The binding site on the GYD domain-containing protein posed a problem of mixed chemistry. Across a few strands and the adjoining loops, hydrophobic side chains lay among arginines, lysines, a histidine and an aspartate, so a binder had to cover nonpolar surface without stranding the polar groups beside it. Nothing here rests on binding measurements; structures and outcomes alike were computed.

The target sequence was: MSTQHTYRVIVRGTFDGLSPESRERLLAEVDAHGLTAMQFTTEGSLAYDRTLKHFSYRLVVVSDAADGEEMAAALAEDRVETALAGLGHGHGPLKSTVTDMDTMKINRRR

The starting design, an 88-residue minibinder, was: NEEEEEEKEELRREVDELAEELLEEMAEADRLFESGKISLEEFERRLKKIEKELAKYEKKAKSLVYENAISAIDFLMFIAEDLLEEAQ

Of the binder's three helices, helix 3 supplied most of the interface, lying across the target's strands, while helix 1 reached the loops around target T36 and D49. Each candidate was made from the template, meaning the best design so far, and was judged against it.

The first candidate, F75W + F78I, changed two aromatics on helix 3. Binder F75 had nestled among target L35, Y48, H54, F55 and S56, and F78 had lain against target R12, G13 and H54. The result was a large predicted loss, and the binder could no longer be placed reliably. The indole may have been too bulky, or isoleucine a poor stand-in for a flat ring, but the two effects could not be separated.

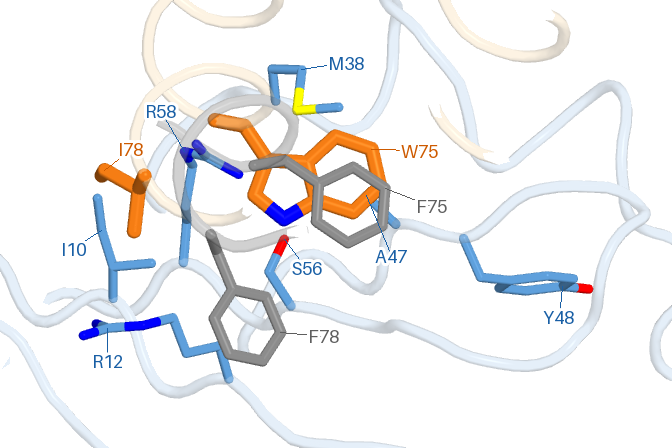
Binder F75W + F78I near target R12, Y48 and S56, with old side chains in gray, new ones in orange and target residues in blue. Throughout, dashed lines are the polar contacts of just the one model drawn; only those that persist from model to model count as bonds in the text.

On the binder's helix 1, R12T replaced an arginine that only grazed target T36. It was predicted to be neutral, and the template stayed as it was. Threonine made the same glancing contact, suggesting that the arginine's length and charge had contributed little.

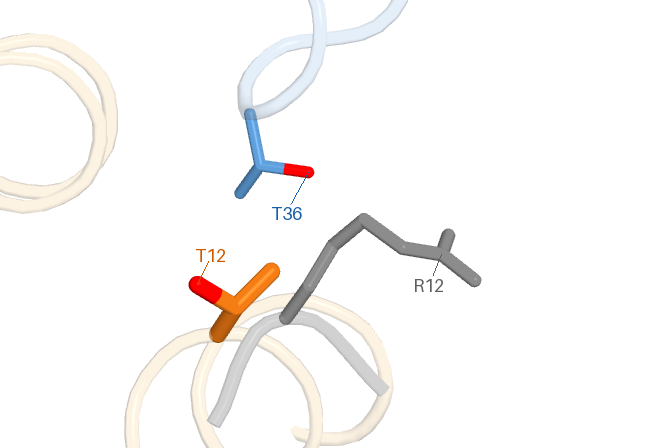
Binder R12T beside target T36.

In R12N + K62Q + A72N, binder R12 had brushed target T36, K62 on helix 2 had no stable partner, and A72 on helix 3 had sat against target L35 and T36. The set was predicted to impair binding. N12 and Q62 held no lasting contact, while N72 hydrogen-bonded to target R58. Contacts appeared with target I10, T97 and M104, but helix 1 lost contacts with target T36 and D49. Perhaps a larger, polar residue at 72 had shifted the binder.

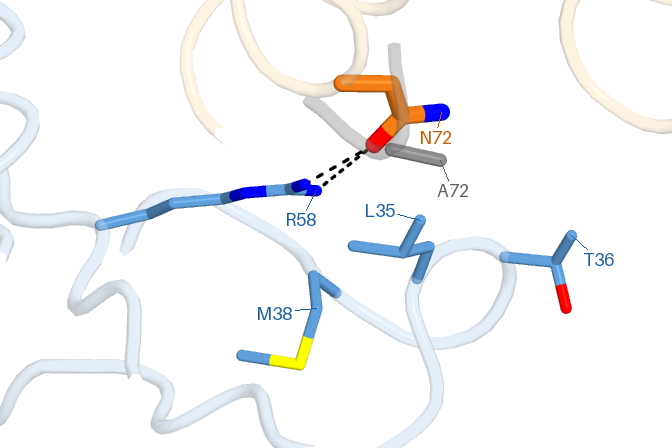
Binder A72N among target L35, T36, M38 and R58.

N68R altered a helix 3 asparagine that had hydrogen-bonded to the backbone of target T36. This brought a predicted gain and became the template. The arginine packed against T36, and although binder V15 and D16 loosened their hold on that residue, A19 reached target L35, F75 reached target M38, and D74 formed a salt bridge with target R58. The benefit may have come from this resettling of the interface as much as from the arginine itself.

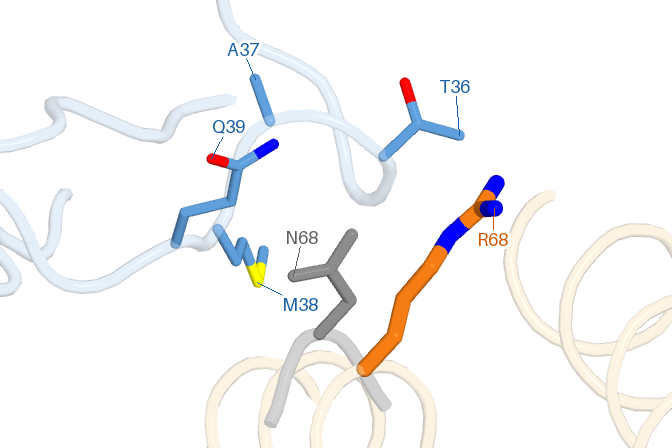
Binder N68R alongside target T36, A37, M38 and Q39.

Near the end of helix 3, E86Y replaced the glutamate paired with target K53. It was predicted to be strongly deleterious. Tyrosine found no steady partner, which suggested that the salt bridge mattered despite its peripheral position.

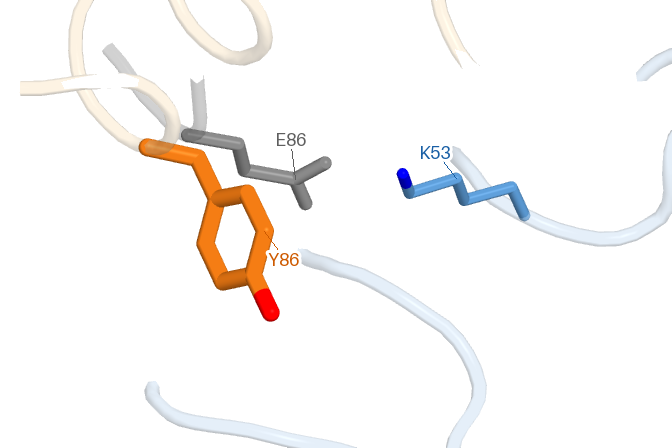
Binder E86Y next to target K53.

A27V + E67D + F78N involved a faint contact between binder A27 and target T51, the salt bridge from E67 to target R8, and the ring of F78 on target R12, G13 and H54. A large predicted loss followed, with no well-defined complex. Removing that ring was a plausible cause, since a small amide cannot cover the same surface, though F78 was never changed alone.

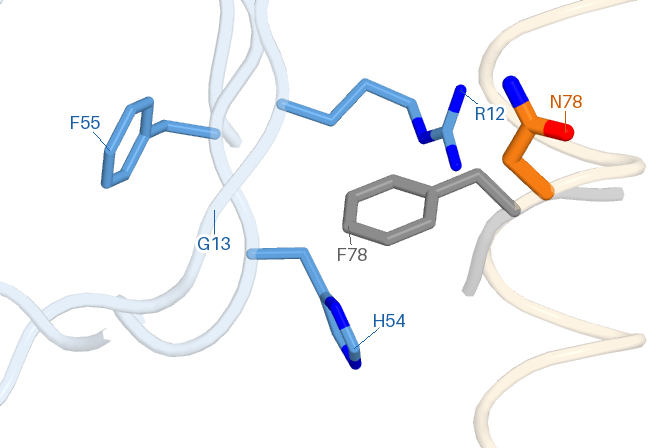
Binder F78N with target R12, G13, H54 and F55.

The next candidate was F75V + I79V + E86N. Binder F75 had filled the hollow lined by target L35, M38, Y48 and F55, I79 had leaned on target H54, and E86 had paired with target K53. The combination was predicted to impair binding severely, and no dependable binding mode emerged. It shrank two hydrophobic side chains and removed a charge, any of which could have contributed.

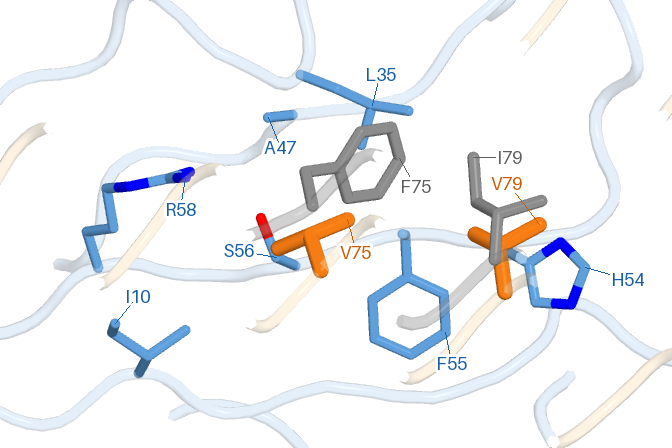
Binder F75V + I79V near target L35, H54, F55 and S56.

A27E + I79Q changed the binder alanine that skimmed target T51 and the isoleucine on target H54. The predicted loss was large. Q79 hydrogen-bonded to target D49 and the H54 backbone, and E27 to the backbone of target R50, but E27 also lay close to the like charge of D49, and binder F75 slipped off target F55 and S56. Repulsion and poorer aromatic packing probably outweighed the new hydrogen bonds.

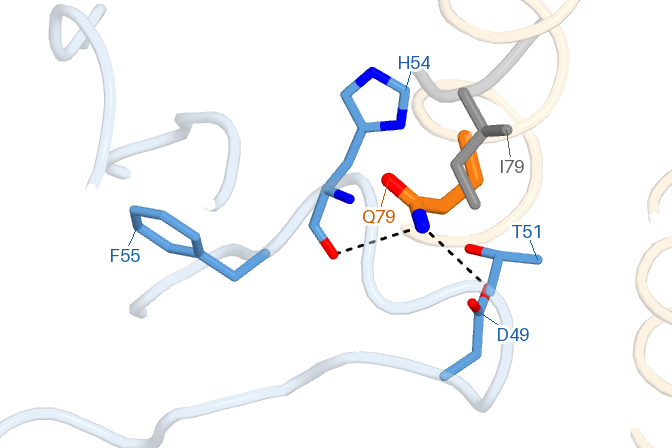
Binder I79Q among target D49, T51, H54 and F55.

R68Y + D74M + F75S fell entirely on helix 3, where R68 had rested on target T36, D74 had bridged target R12 and R58, and F75 had occupied its hollow. It was predicted to be highly deleterious, leaving the binder's position uncertain. Giving up both the salt bridges and the phenyl ring seemed explanation enough, and the part played by the tyrosine remained unknown.

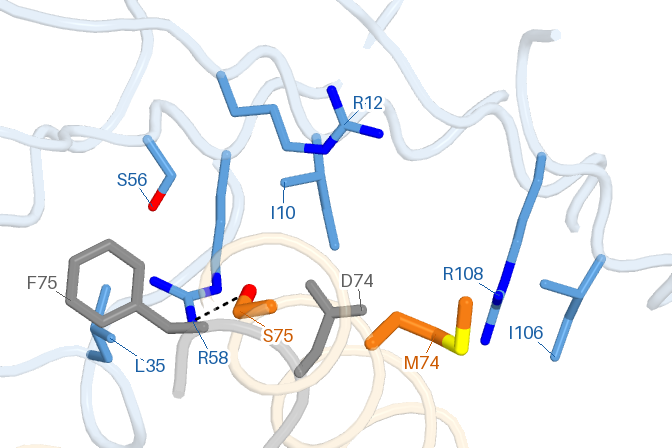
Binder D74M + F75S with target I10, R12, L35, S56 and R58.

D82S shortened a helix 3 aspartate that had both touched and hydrogen-bonded to target H54. This substitution gave a large predicted loss, and the model settled on no convincing arrangement. In this template, the carboxylate apparently helped to anchor the far end of the helix at the histidine.

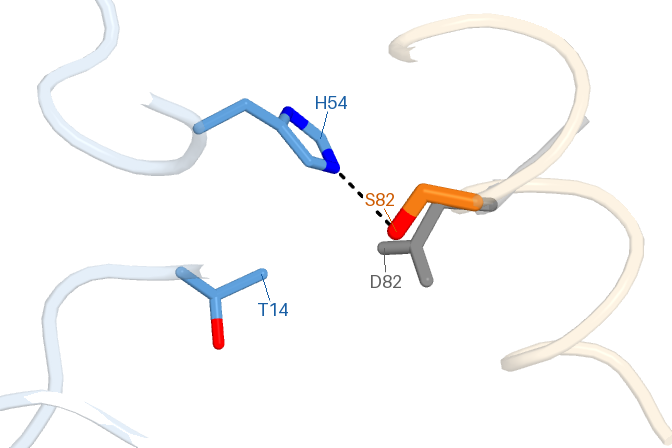
Binder D82S beside target T14 and H54.

In E67I + L83V + E86G, the binder's glutamates had paired with target R8 and K53, respectively, and its leucine had touched target H54. Together the substitutions were predicted to impair binding greatly, with no reliable placement. Salt bridges at both ends of helix 3 were presumably forfeited, and glycine may also have frayed the helix.

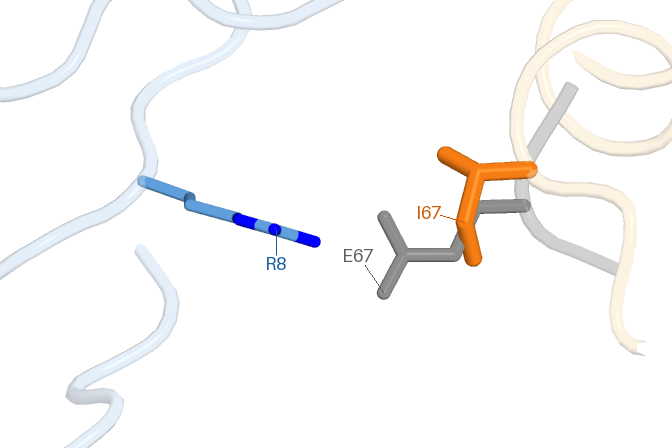
Binder E67I facing target R8.

D16A + E67D + D82L altered three binder acids: D16 at the fringe of target T36, E67 at target R8, and D82 at target H54. The outcome was a large predicted loss, without a credible bound structure. Leucine could not hydrogen-bond to the histidine, consistent with this template's sensitivity at 82, and the shorter acid at 67 may have struggled to reach its arginine.

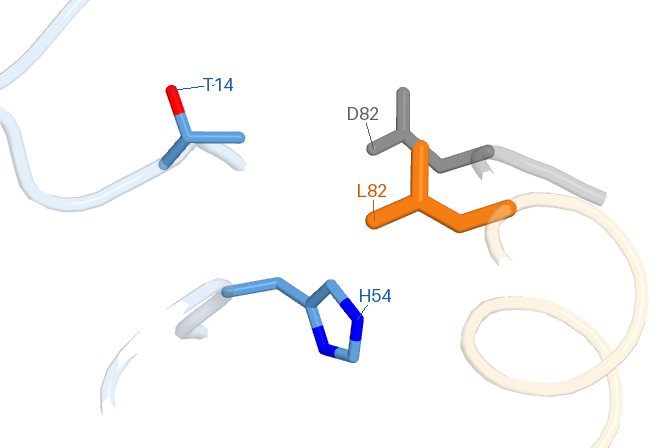
Binder D82L close to target T14 and H54.

F75I changed only the binder ring seated among target L35, M38, Y48, H54, F55 and S56. It was predicted to be severely deleterious, and the complex became ill-defined. Hydrophobicity alone seemed insufficient here, as a shorter, β-branched side chain probably could not match the reach and flat face of phenylalanine.

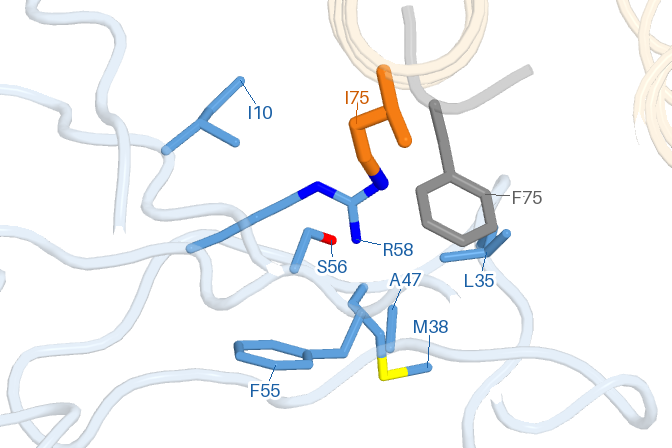
Binder F75I among target L35, M38, F55 and S56.

S71W replaced a helix 3 serine that had touched target M38 and R58, hydrogen-bonding to the latter through both side chain and backbone. The substitution was predicted to impair binding. Tryptophan kept the backbone bond and lay against target I10, F40 and R58, but the side-chain bond and the M38 contact were gone. The new packing apparently did not repay those losses, perhaps because the indole fitted awkwardly.

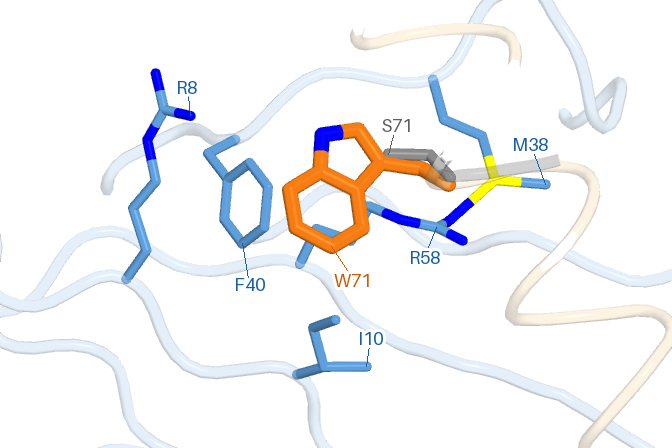
Binder S71W with target I10, M38, F40 and R58.

D30L + F75R + D82N changed the helix 1 aspartate paired with target K53, the phenylalanine in the hollow, and the aspartate on target H54. There was a large predicted loss, and no trustworthy docking. Arginine at 75 would have carried charge into a largely nonpolar spot near target R58, a likely penalty, although the other substitutions could have shared the blame.

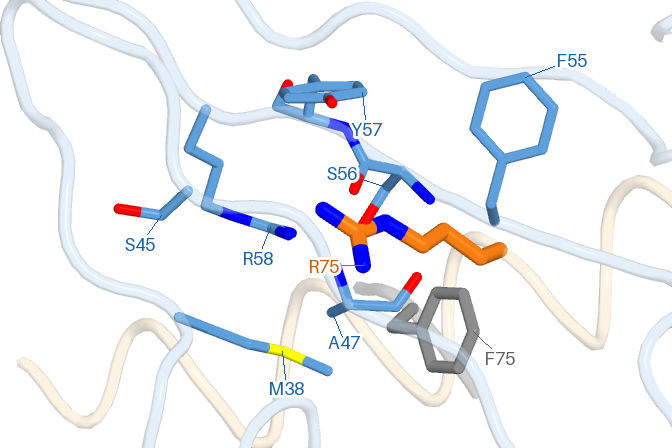
Binder F75R, laid onto the earlier design's pose, near target M38, F55, S56 and R58.

E20Y + K48R + I79K spanned all three helices. Neither binder E20 nor K48 had engaged the target steadily, whereas I79 had rested on target H54. The candidate was predicted to improve binding and became the template. K79 still lay against H54, and now formed a salt bridge with target D49 and hydrogen bonds with target T51 and H54. Y20 covered target L35 and hydrogen-bonded to its backbone, while binder D30 lost its bridge to target K53. Lysine seemed well suited, offering a nonpolar stem to the histidine and a positive tip to the acid, but its share could not be separated from the tyrosine's. Binder R48 found no partner.

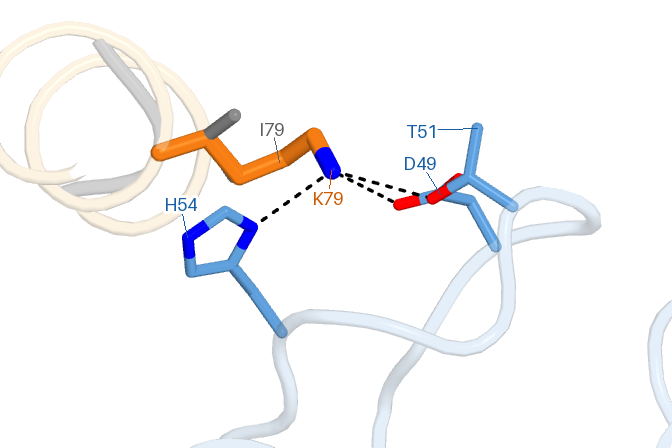
Binder I79K among target D49, T51 and H54.

In A27I + S71F, binder A27 had hardly reached target T51, and S71 had lain against target M38 and R58. The pair was predicted to be beneficial and was carried forward as the template. I27 packed against T51, while F71 spread over target M38, Q39, F40 and R58, keeping its backbone hydrogen bond to R58. Binder E24 also gained a salt bridge with target R50, and D16 and R68 added contacts with target T36. Unlike tryptophan, phenylalanine reached F40 without abandoning M38, which suggested a better fit, though I27 may have supplied some or all of the gain.

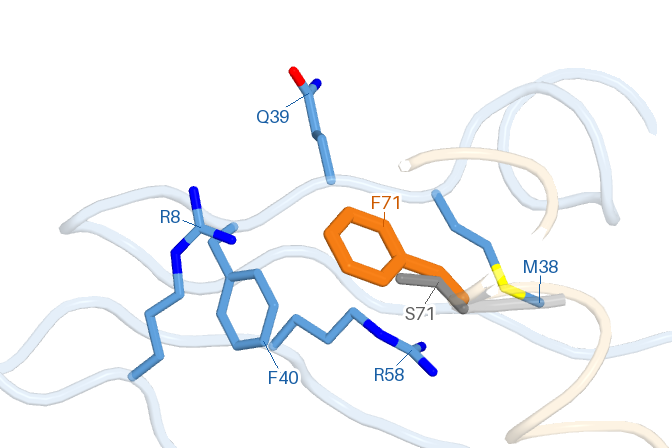
Binder S71F beside target M38, Q39, F40 and R58.

A19N + D82S changed a helix 1 alanine at the edge of target L35 and the aspartate hydrogen-bonded to target H54. Predicted binding was essentially unchanged, and the template was kept. N19 stayed marginal, S82 touched the histidine without a hydrogen bond, and binder E86 supplied one instead, possibly in compensation.

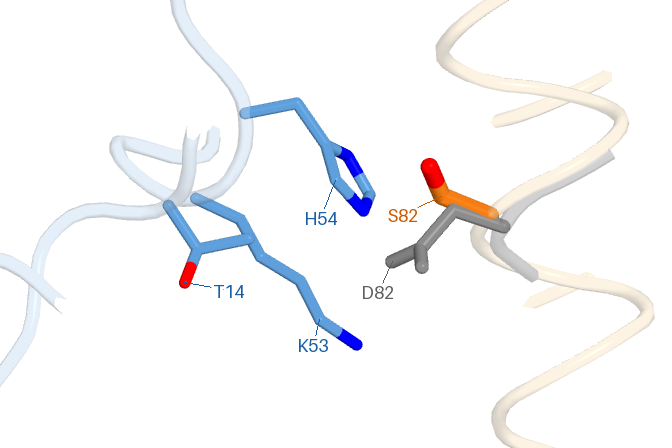
Binder D82S with target T14, K53 and H54.

D82S was then made alone in the same template, again replacing the aspartate on target H54. It was predicted to be neutral and was not adopted. Serine kept both the packing and the hydrogen bond. The same substitution had earlier caused a large predicted loss, so the contacts acquired since, perhaps those of binder K79 around H54, had probably made the aspartate dispensable.

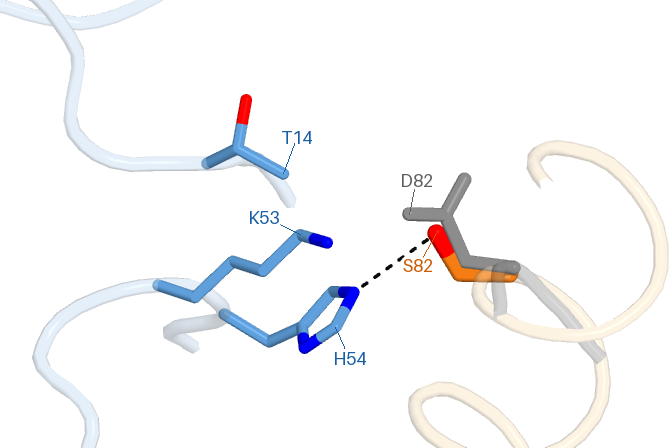
Binder D82S near target T14, K53 and H54.

The best design overall carried E20Y + A27I + K48R + N68R + S71F + I79K. It represented a large predicted gain over the start, with a confidently modelled interface.

Its sequence was: NEEEEEEKEELRREVDELAYELLEEMIEADRLFESGKISLEEFERRLRKIEKELAKYEKKAKSLVYERAIFAIDFLMFKAEDLLEEAQ

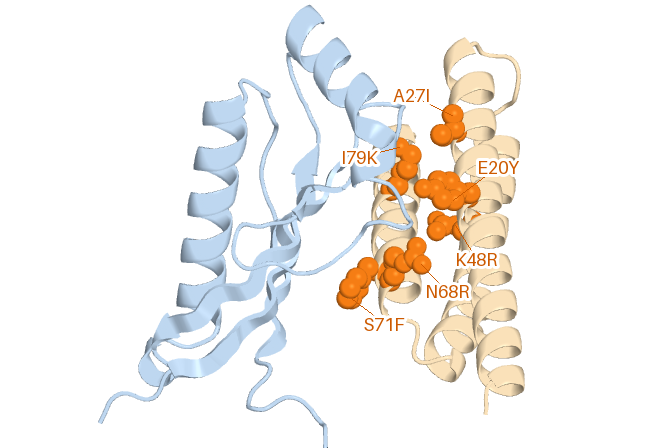
The whole final complex, with the target in pale blue, the binder in pale orange and side chains that differ from the start as orange spheres.

The predictions favored an aromatic core on helix 3, bordered by complementary charges. The clearest preference was for phenylalanine at binder 75, in the hollow formed by target L35, M38, Y48, H54 and F55. Phenylalanines at 71, over target M38 and F40, and at 78, over target R12 and G13, flanked it, though the evidence for these came from combined substitutions. Around them, the favored design placed acids at binder 67, 74 and 86 to meet target R8, R12, R58 and K53, arginine at 68 on target T36, and lysine at 79 toward target D49. Helix 1 covered the loops, with tyrosine at 20 on target L35 and isoleucine at 27 on target T51. At binder 82, aspartate served target H54, and serine sufficed only once the interface had been extended.

The predictions argued against replacing binder F75, even with another hydrophobic residue, against tryptophan at 71, and against trading the acid at 86 for tyrosine. More tentatively, they disfavored a larger polar residue at 72 and an acid at 27 beside target D49, where added hydrogen bonds did not appear to make up for like charges and disturbed packing.